The target is a fimbrial-type adhesion domain-containing protein from Pseudomonas.

Target sequence: MGKRFLWVIAGWTFCHHAAAYDVLVNINGAIAANGCMVSFASQQMTVDFGNVATKQFYASNIPWGKQKFVIGLERCGGDATAVKVSFQGAADTDNAYLLQLTQGDGIATGLAIEILDVNSEAIPINTQSSAFTITPAVVTNELLFYAQYRSTASTVTAGPANATANFVLEYQ

Starting minibinder sequence: DDDIPFDGPKLIAKYLEKIEAAPDDEARAALFLEFIRRLKKSGTPDYKAYKNAAISFFHRLFENDDVFEEVVASL

Predicted complex (target, then binder):
């Protein structure tokens, strides 16, 4: 209970009451017979990176701002033994492994979202993670992931840096 | 000592209890590494999936995220 997340609002010329540098991860329902119920908290999650300075990105392919997030699975039936996750969304045009930022006027450029597995290794967008076993003895099986920014150009420009992905579960 | 069938869910549950009861992150790290050693010794074809599940269960039990991530990086 000692960790707190603080919203920092950057005052850019595009002040429309929107927070900058947010990542949105939306749930698009689980698919599988005999699967788990996705926890309420995991059905729509927001990963907040706070305020990110463009100077962190002096070259292409620089990661920054790693944040953990968890997908909670409940009431897993006795038939499911493992699960894999894919994060579905628009691939970045400069690096197809990354999640493209939400398009719009004045958005950050040269930047995309990278999703990482429990070992901090990249999970390309629209591909499956490695498996997690399902432990039937616990109320909630948690699936740990990380998200971070990664530069896709040598110059990153400031602006809103939000993105949306859905996750899809495959039970085994 | 391969006479008893490997039971990954029981092993995870056992180490959840042990790590939760541990006095500090140094002890938690030692227990996490002990879990991994036993998982490797089991020879289970599902090693990676059990490791991923264990990492996901154990992360909240550590007081310092840097210590936890250092342990995971050593695996």

All the structures and binding outcomes here come from computation, and none has been measured.

Q: Binder A53, in helix 3, only grazes target loop residues F132 and T133. How would you characterise the impact of A53R on the bound state?

A: It is predicted to be greatly destabilised, and the mutant has no reliable docked position. Alanine probably fills a tight space that cannot take a long, charged arginine. The starting design stays.

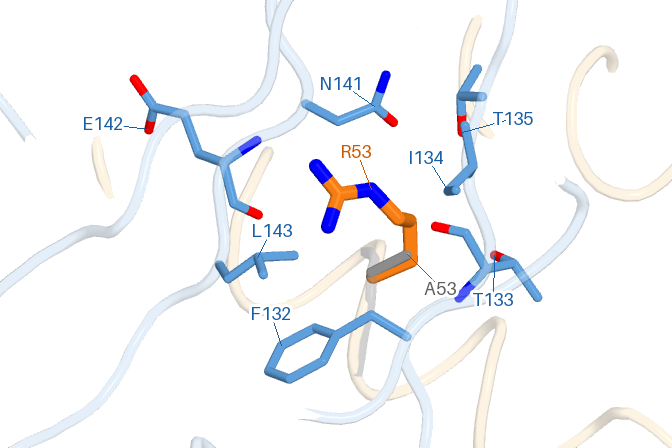
A53R laid onto the earlier design's pose near target F132 to T135 and N141 to L143, with the old side chain gray, the new one orange and target residues blue. Dashes in these pictures mark polar contacts in a single prediction; only those that persist from model to model count as bonds in the text.

Q: E63 sits in a binder loop, with no lasting target contact. Should I worry that E63D might wreck binding?

A: No, it is predicted to enhance it, and this mutant becomes the best design so far. D63 keeps the charge on a shorter side chain and also stays clear of the target, so contacts do not explain the gain.

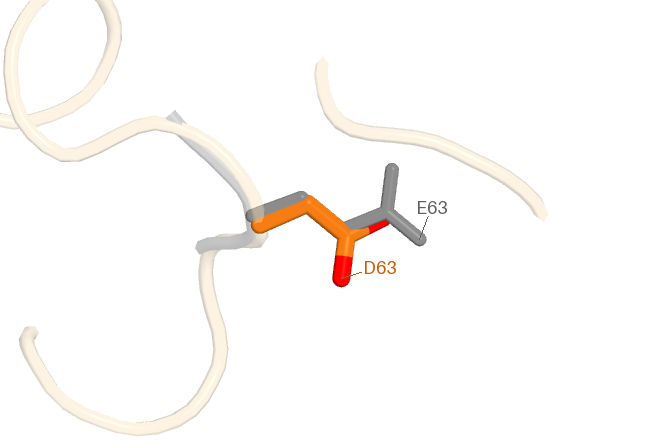
E63D, with no target residue close enough to draw.

Q: F57, in binder helix 3, rests against target T135, V138 and N141. What is the call on F57Q: keep, cut or indifferent?

A: Keep; predicted binding improves, so Q57 joins D63 in the best design so far. The glutamine lightly brushes target V138, T140, N141 and E142, while binder S56 gains contact with target F132. A flexible amide may suit this largely polar patch better than a rigid ring, letting the helix settle.

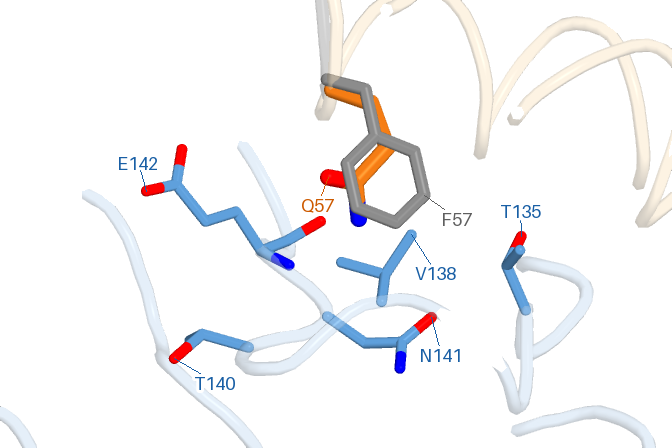
F57Q with target T135, V138, T140, N141 and E142.

Q: Binder A53 now lies against target T133. One helical turn on, S56 touches target F132 and L143 and hydrogen-bonds to the strand backbone at E142 and L144. Which direction does binding move with A53T/S56Y?

A: Sharply downward in the prediction, with no dependable arrangement of the complex. Both swaps add bulk where the helix runs close to the target, and tyrosine is unlikely to reproduce serine's short-range hydrogen bonds. Either or both could be responsible, and neither is kept.

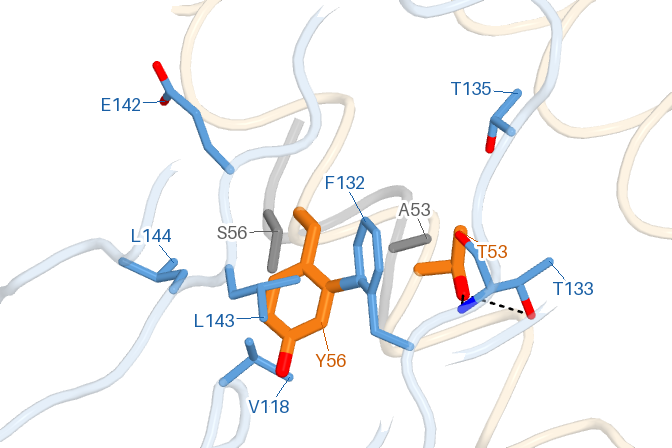
A53T/S56Y with target V118, F132, T133, T135 and E142 to L144.

Q: N52, in binder helix 3, touches target V118 and F132 and hydrogen-bonds to N119, S130 and the A131 backbone. Binder S56 bonds to the target strand. True or false: with N52Y/S56M, the binder no longer binds as well as the best design so far.

A: True, it is predicted to bind far less well, and the model cannot place it with confidence. Two compact polar residues give way to larger, greasier ones, probably costing both fit and hydrogen bonds. Their separate effects are unknown, and the pair is dropped.

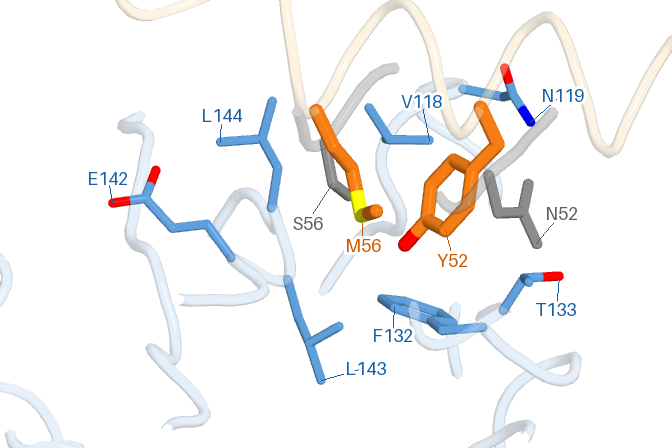
N52Y/S56M with target V118, N119, F132, T133 and E142 to L144.

Q: I55, in binder helix 3, makes a hydrophobic contact with target V118. How would you characterise the binding outcome of I55F?

A: Predicted binding is impaired, so I55 stays. F55 still meets V118. Binder K51 gains a hydrogen bond to target N119, and binder S56 and F68 reach target L144, but S56 loses target F132. The ring may be bulky enough to shift the helix, and the added contacts do not make for a better design.

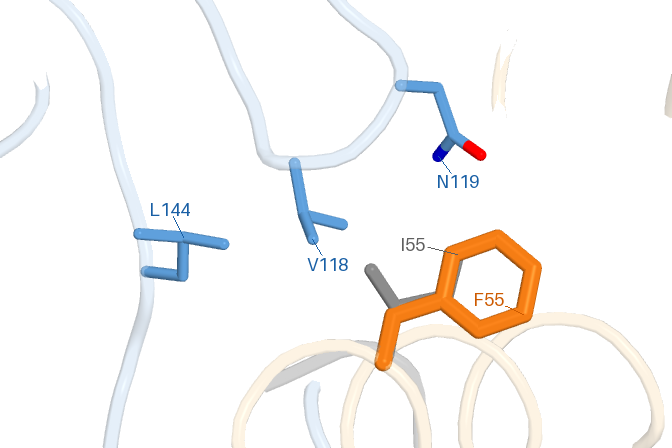
I55F with target V118, N119 and L144.

Q: V71, in binder helix 4, has no persistent contact with the target. What does V71L do to the bound state?

A: The modelled bound state is essentially unaltered. Leucine does not engage the target either, so this modest hydrophobic enlargement seems to have nothing to add. V71 is retained.

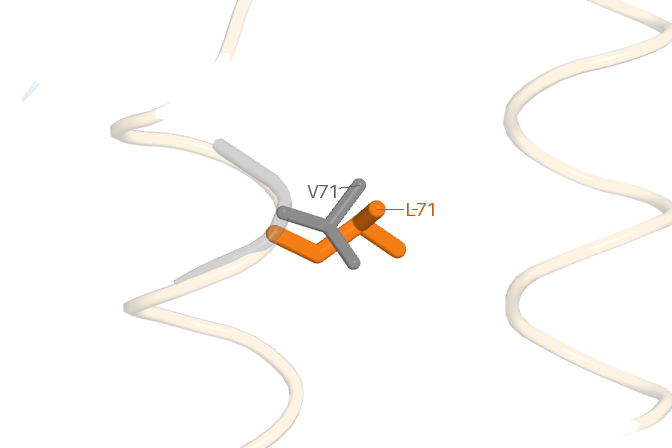
V71L, with no target residue within drawing range.

Q: A49, in binder helix 3, nestles against target A131, and its backbone hydrogen-bonds to that of target T133. I'm worried A49W might wreck binding. Should I be?

A: Yes, binding is predicted to worsen greatly, and no convincing complex emerges. A bond between backbones needs the chains close together, and tryptophan's large ring system probably holds them apart. Alanine stays.

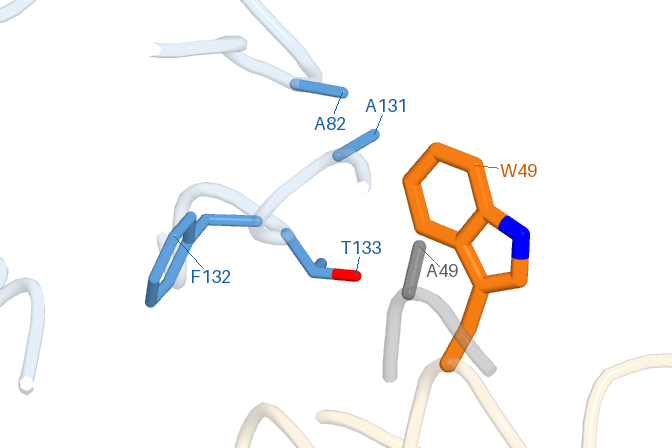
A49W with target A82, A131, F132 and T133.

Q: E26, in binder helix 2, makes no regular target contact, while Y50, in helix 3, leans on target T133. Is E26A/Y50H a keep, a cut or a matter of indifference?

A: Keep; predicted binding improves, and the best design so far takes on both swaps. A26 remains away from the interface. H50 preserves the T133 contact and hydrogen-bonds to it through both side chain and backbone. Binder P9 trades target P136 for T133, S56 loses its bond to the target E142 backbone, and binder E69 loses a salt bridge to target K66. The smaller polar ring plausibly pairs better with threonine, but neither swap is tested alone, so the credit cannot be assigned.

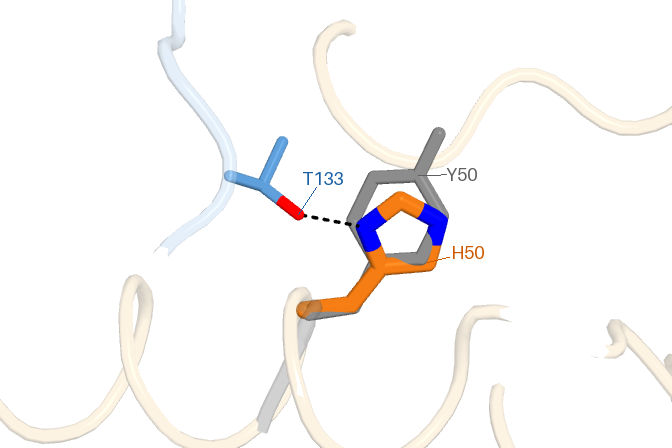
Y50H with target T133.

Q: Binder A53 sits against target T133. Which way does binding move with A53S?

A: Nowhere; the prediction stays about flat, and A53 remains. Serine holds the contact and adds a hydrogen bond to the T133 backbone, perhaps only repaying the cost of taking its hydroxyl out of water. Set beside arginine, this suggests that small size is what matters here.

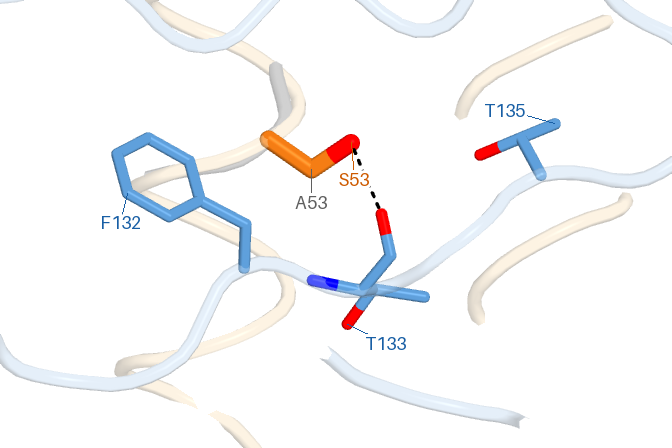
A53S with target F132, T133 and T135.

Q: K48, in binder helix 3, touches target S130, while binder D66, in helix 4, has no stable target contact. True or false: K48Q/D66A binds less well than the best design so far.

A: False; it is predicted to bind about as well, and is not adopted. Q48 skims target N119 and A131, and A66 makes no lasting contact. Binder S56 regains its bond to the target E142 backbone, while binder H59 loses hydrogen bonds to target K68 and E142. These changes may offset each other.

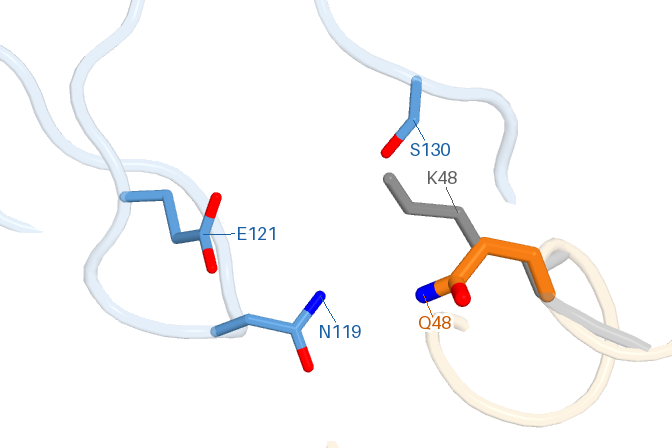
K48Q with target N119, E121 and S130.

Q: Starting again from binder K48 against target S130, what is the binding outcome of K48Q alone?

A: Predicted binding is practically unchanged, so lysine stays. Q48 makes glancing contact with target N119, S130 and A131, and binder S56 again bonds to the target E142 backbone. The positive charge appears dispensable at this edge of the interface.

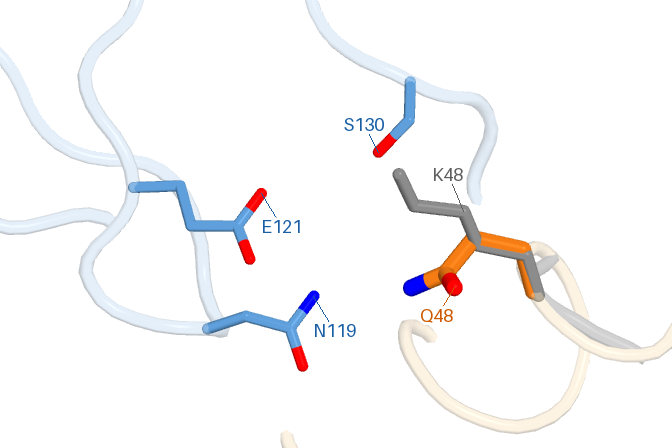
The single swap K48Q with target N119, E121 and S130.

Q: Binder I55 rests on target V118. How does I55L affect the bound state?

A: It is predicted to be about as stable, and I55 is retained. Leucine keeps the V118 contact, and binder K48 gains a salt bridge to target E121. Binder K51 and F68 reach target N119 and L144, as they do with I55F, but S56 keeps target F132. An aliphatic side chain of isoleucine's size seems to fit better than an aromatic ring.

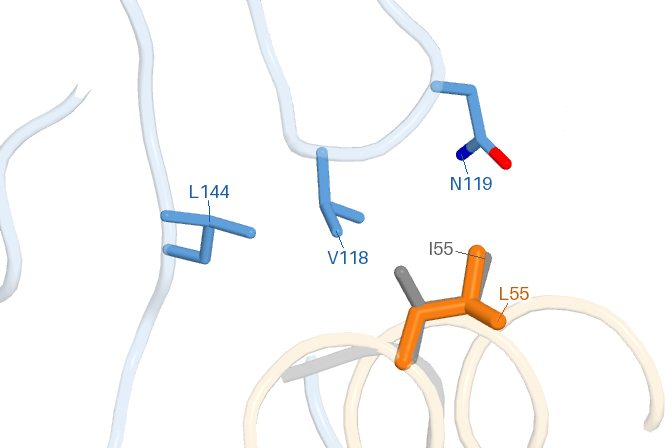
I55L with target V118, N119 and L144.

Q: P9, in binder helix 1, lies against target T133 and T135. Binder S56 touches target F132 and L143 and bonds to the L144 backbone. Should I fear for binding with P9Q/S56Q?

A: Yes, it is predicted to become much worse, with no trustworthy binding geometry, so both swaps are discarded. Every mutant that enlarges S56 fares this badly, which suggests a cramped site even for a polar replacement. Each carries a second swap, however, and losing proline's compact ring may also matter here.

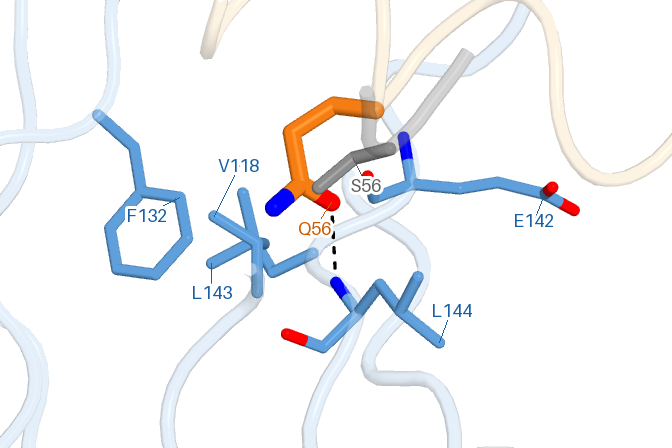
S56Q with target V118, F132, E142, L143 and L144.

Q: E70, in binder helix 4, does not consistently touch the target. Keep, cut or indifferent on E70A?

A: Indifferent; computed binding is roughly flat, and E70 stays. Alanine does not reach the target either, so this charge seems unimportant to the interface. Binder S56 bonds to the target E142 backbone and binder F68 meets target L144, without evident benefit.

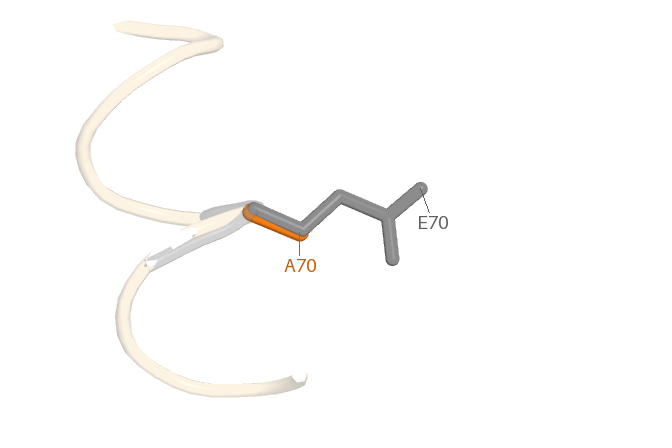
E70A, with no target residue near enough to show.

Q: Binder V71 still lacks a lasting target contact. Which direction does binding move with V71L, now that A26 and H50 are present?

A: It is predicted to stay level, and valine is kept. L71 remains off the interface. Binder S56 and E69 recover their links to target E142 and K66, which again suggests that these can come and go with little consequence.

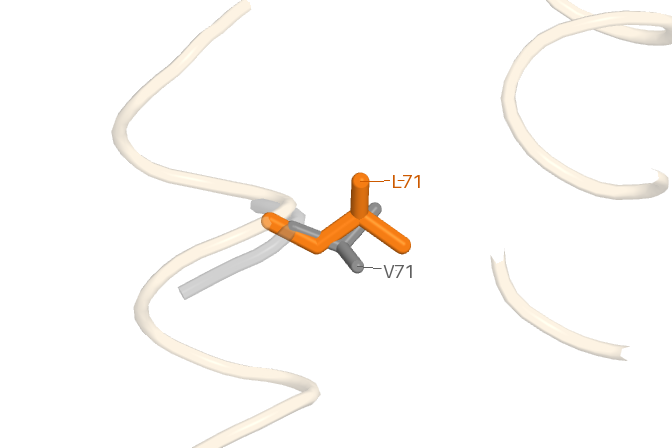
V71L in the updated design, with no target residue close enough to draw.

Q: A13, in binder helix 1, just brushes target loop residues T135 and A137. True or false: A13L weakens binding relative to the best design so far.

A: False; the mutant is expected to bind about as well, and A13 stays. Leucine only skims target A137 and V138, while binder F68 gains contact with target L144. There seems to be room here, but no pocket to reward a larger hydrophobic group.

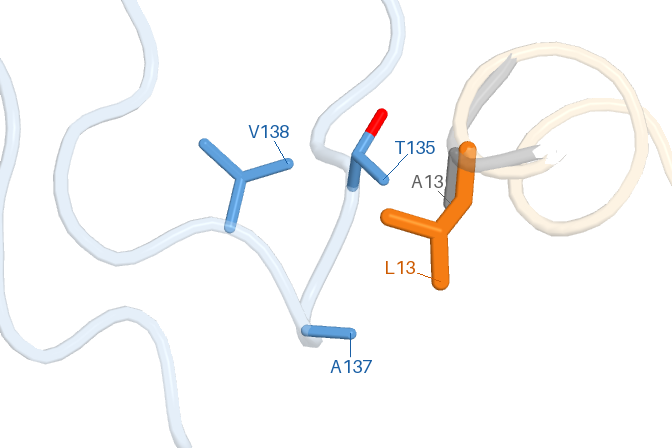
A13L with target T135, A137 and V138.

Q: D65, in binder helix 4, forms a salt bridge with K68 on a target strand. How would you describe the binding outcome of D65E?

A: Predicted binding is much the same, so D65 is retained. Glutamate keeps the salt bridge, probably because the flexible lysine can accommodate either length of acid.

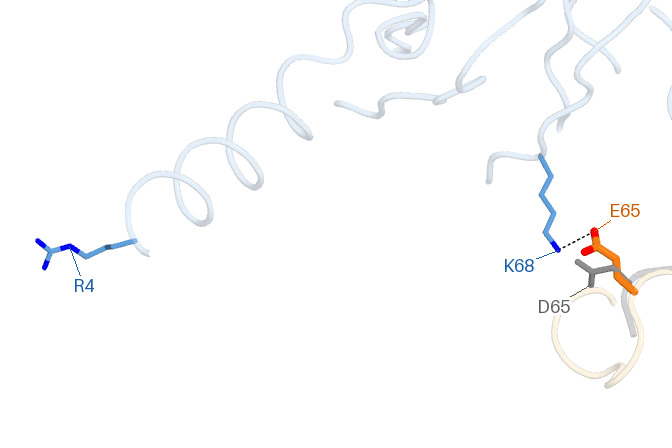
D65E with target R4 and K68.

The best design overall carries E26A/Y50H/F57Q/E63D. It is predicted to bind far better than the starting design, with a confidently modelled interface.

Final sequence: DDDIPFDGPKLIAKYLEKIEAAPDDAARAALFLEFIRRLKKSGTPDYKAHKNAAISQFHRLFDNDDVFEEVVASL

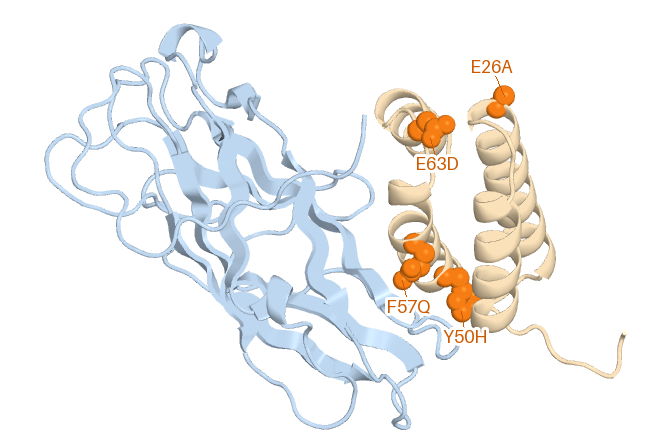
The whole final complex, with the target pale blue, the binder pale orange and the side chains that differ from the start as orange spheres.

The predictions favor a binder whose helix 3 lies close against the target's S130 to T135 loop and E142 to L144 strand. That calls for small side chains: alanine at binder position 49, alanine or serine at 53 and, on the evidence of paired swaps only, serine at 56.

Around these, the models favor polar partners for the target's polar groups. Binder N52 bonds to target N119, S130 and A131, H50 to T133, and Q57, in the final model, to the T140 backbone. Binder H59 engages target K68, E142 and L144, and R60 forms a salt bridge with E142, though neither is varied. Either acid at binder position 65 pairs with target K68. Isoleucine or leucine at 55 covers target V118, and binder P9 and I12 add contact at target T133. D63 is favored too, for reasons the contacts do not reveal.

What the predictions disfavor is bulk along the close-fitting face: tryptophan at 49, arginine at 53, phenylalanine at 55 or 57, and probably large replacements at 52 or 56. An extra contact or hydrogen bond counts for little by itself, and a snug fit appears to matter more.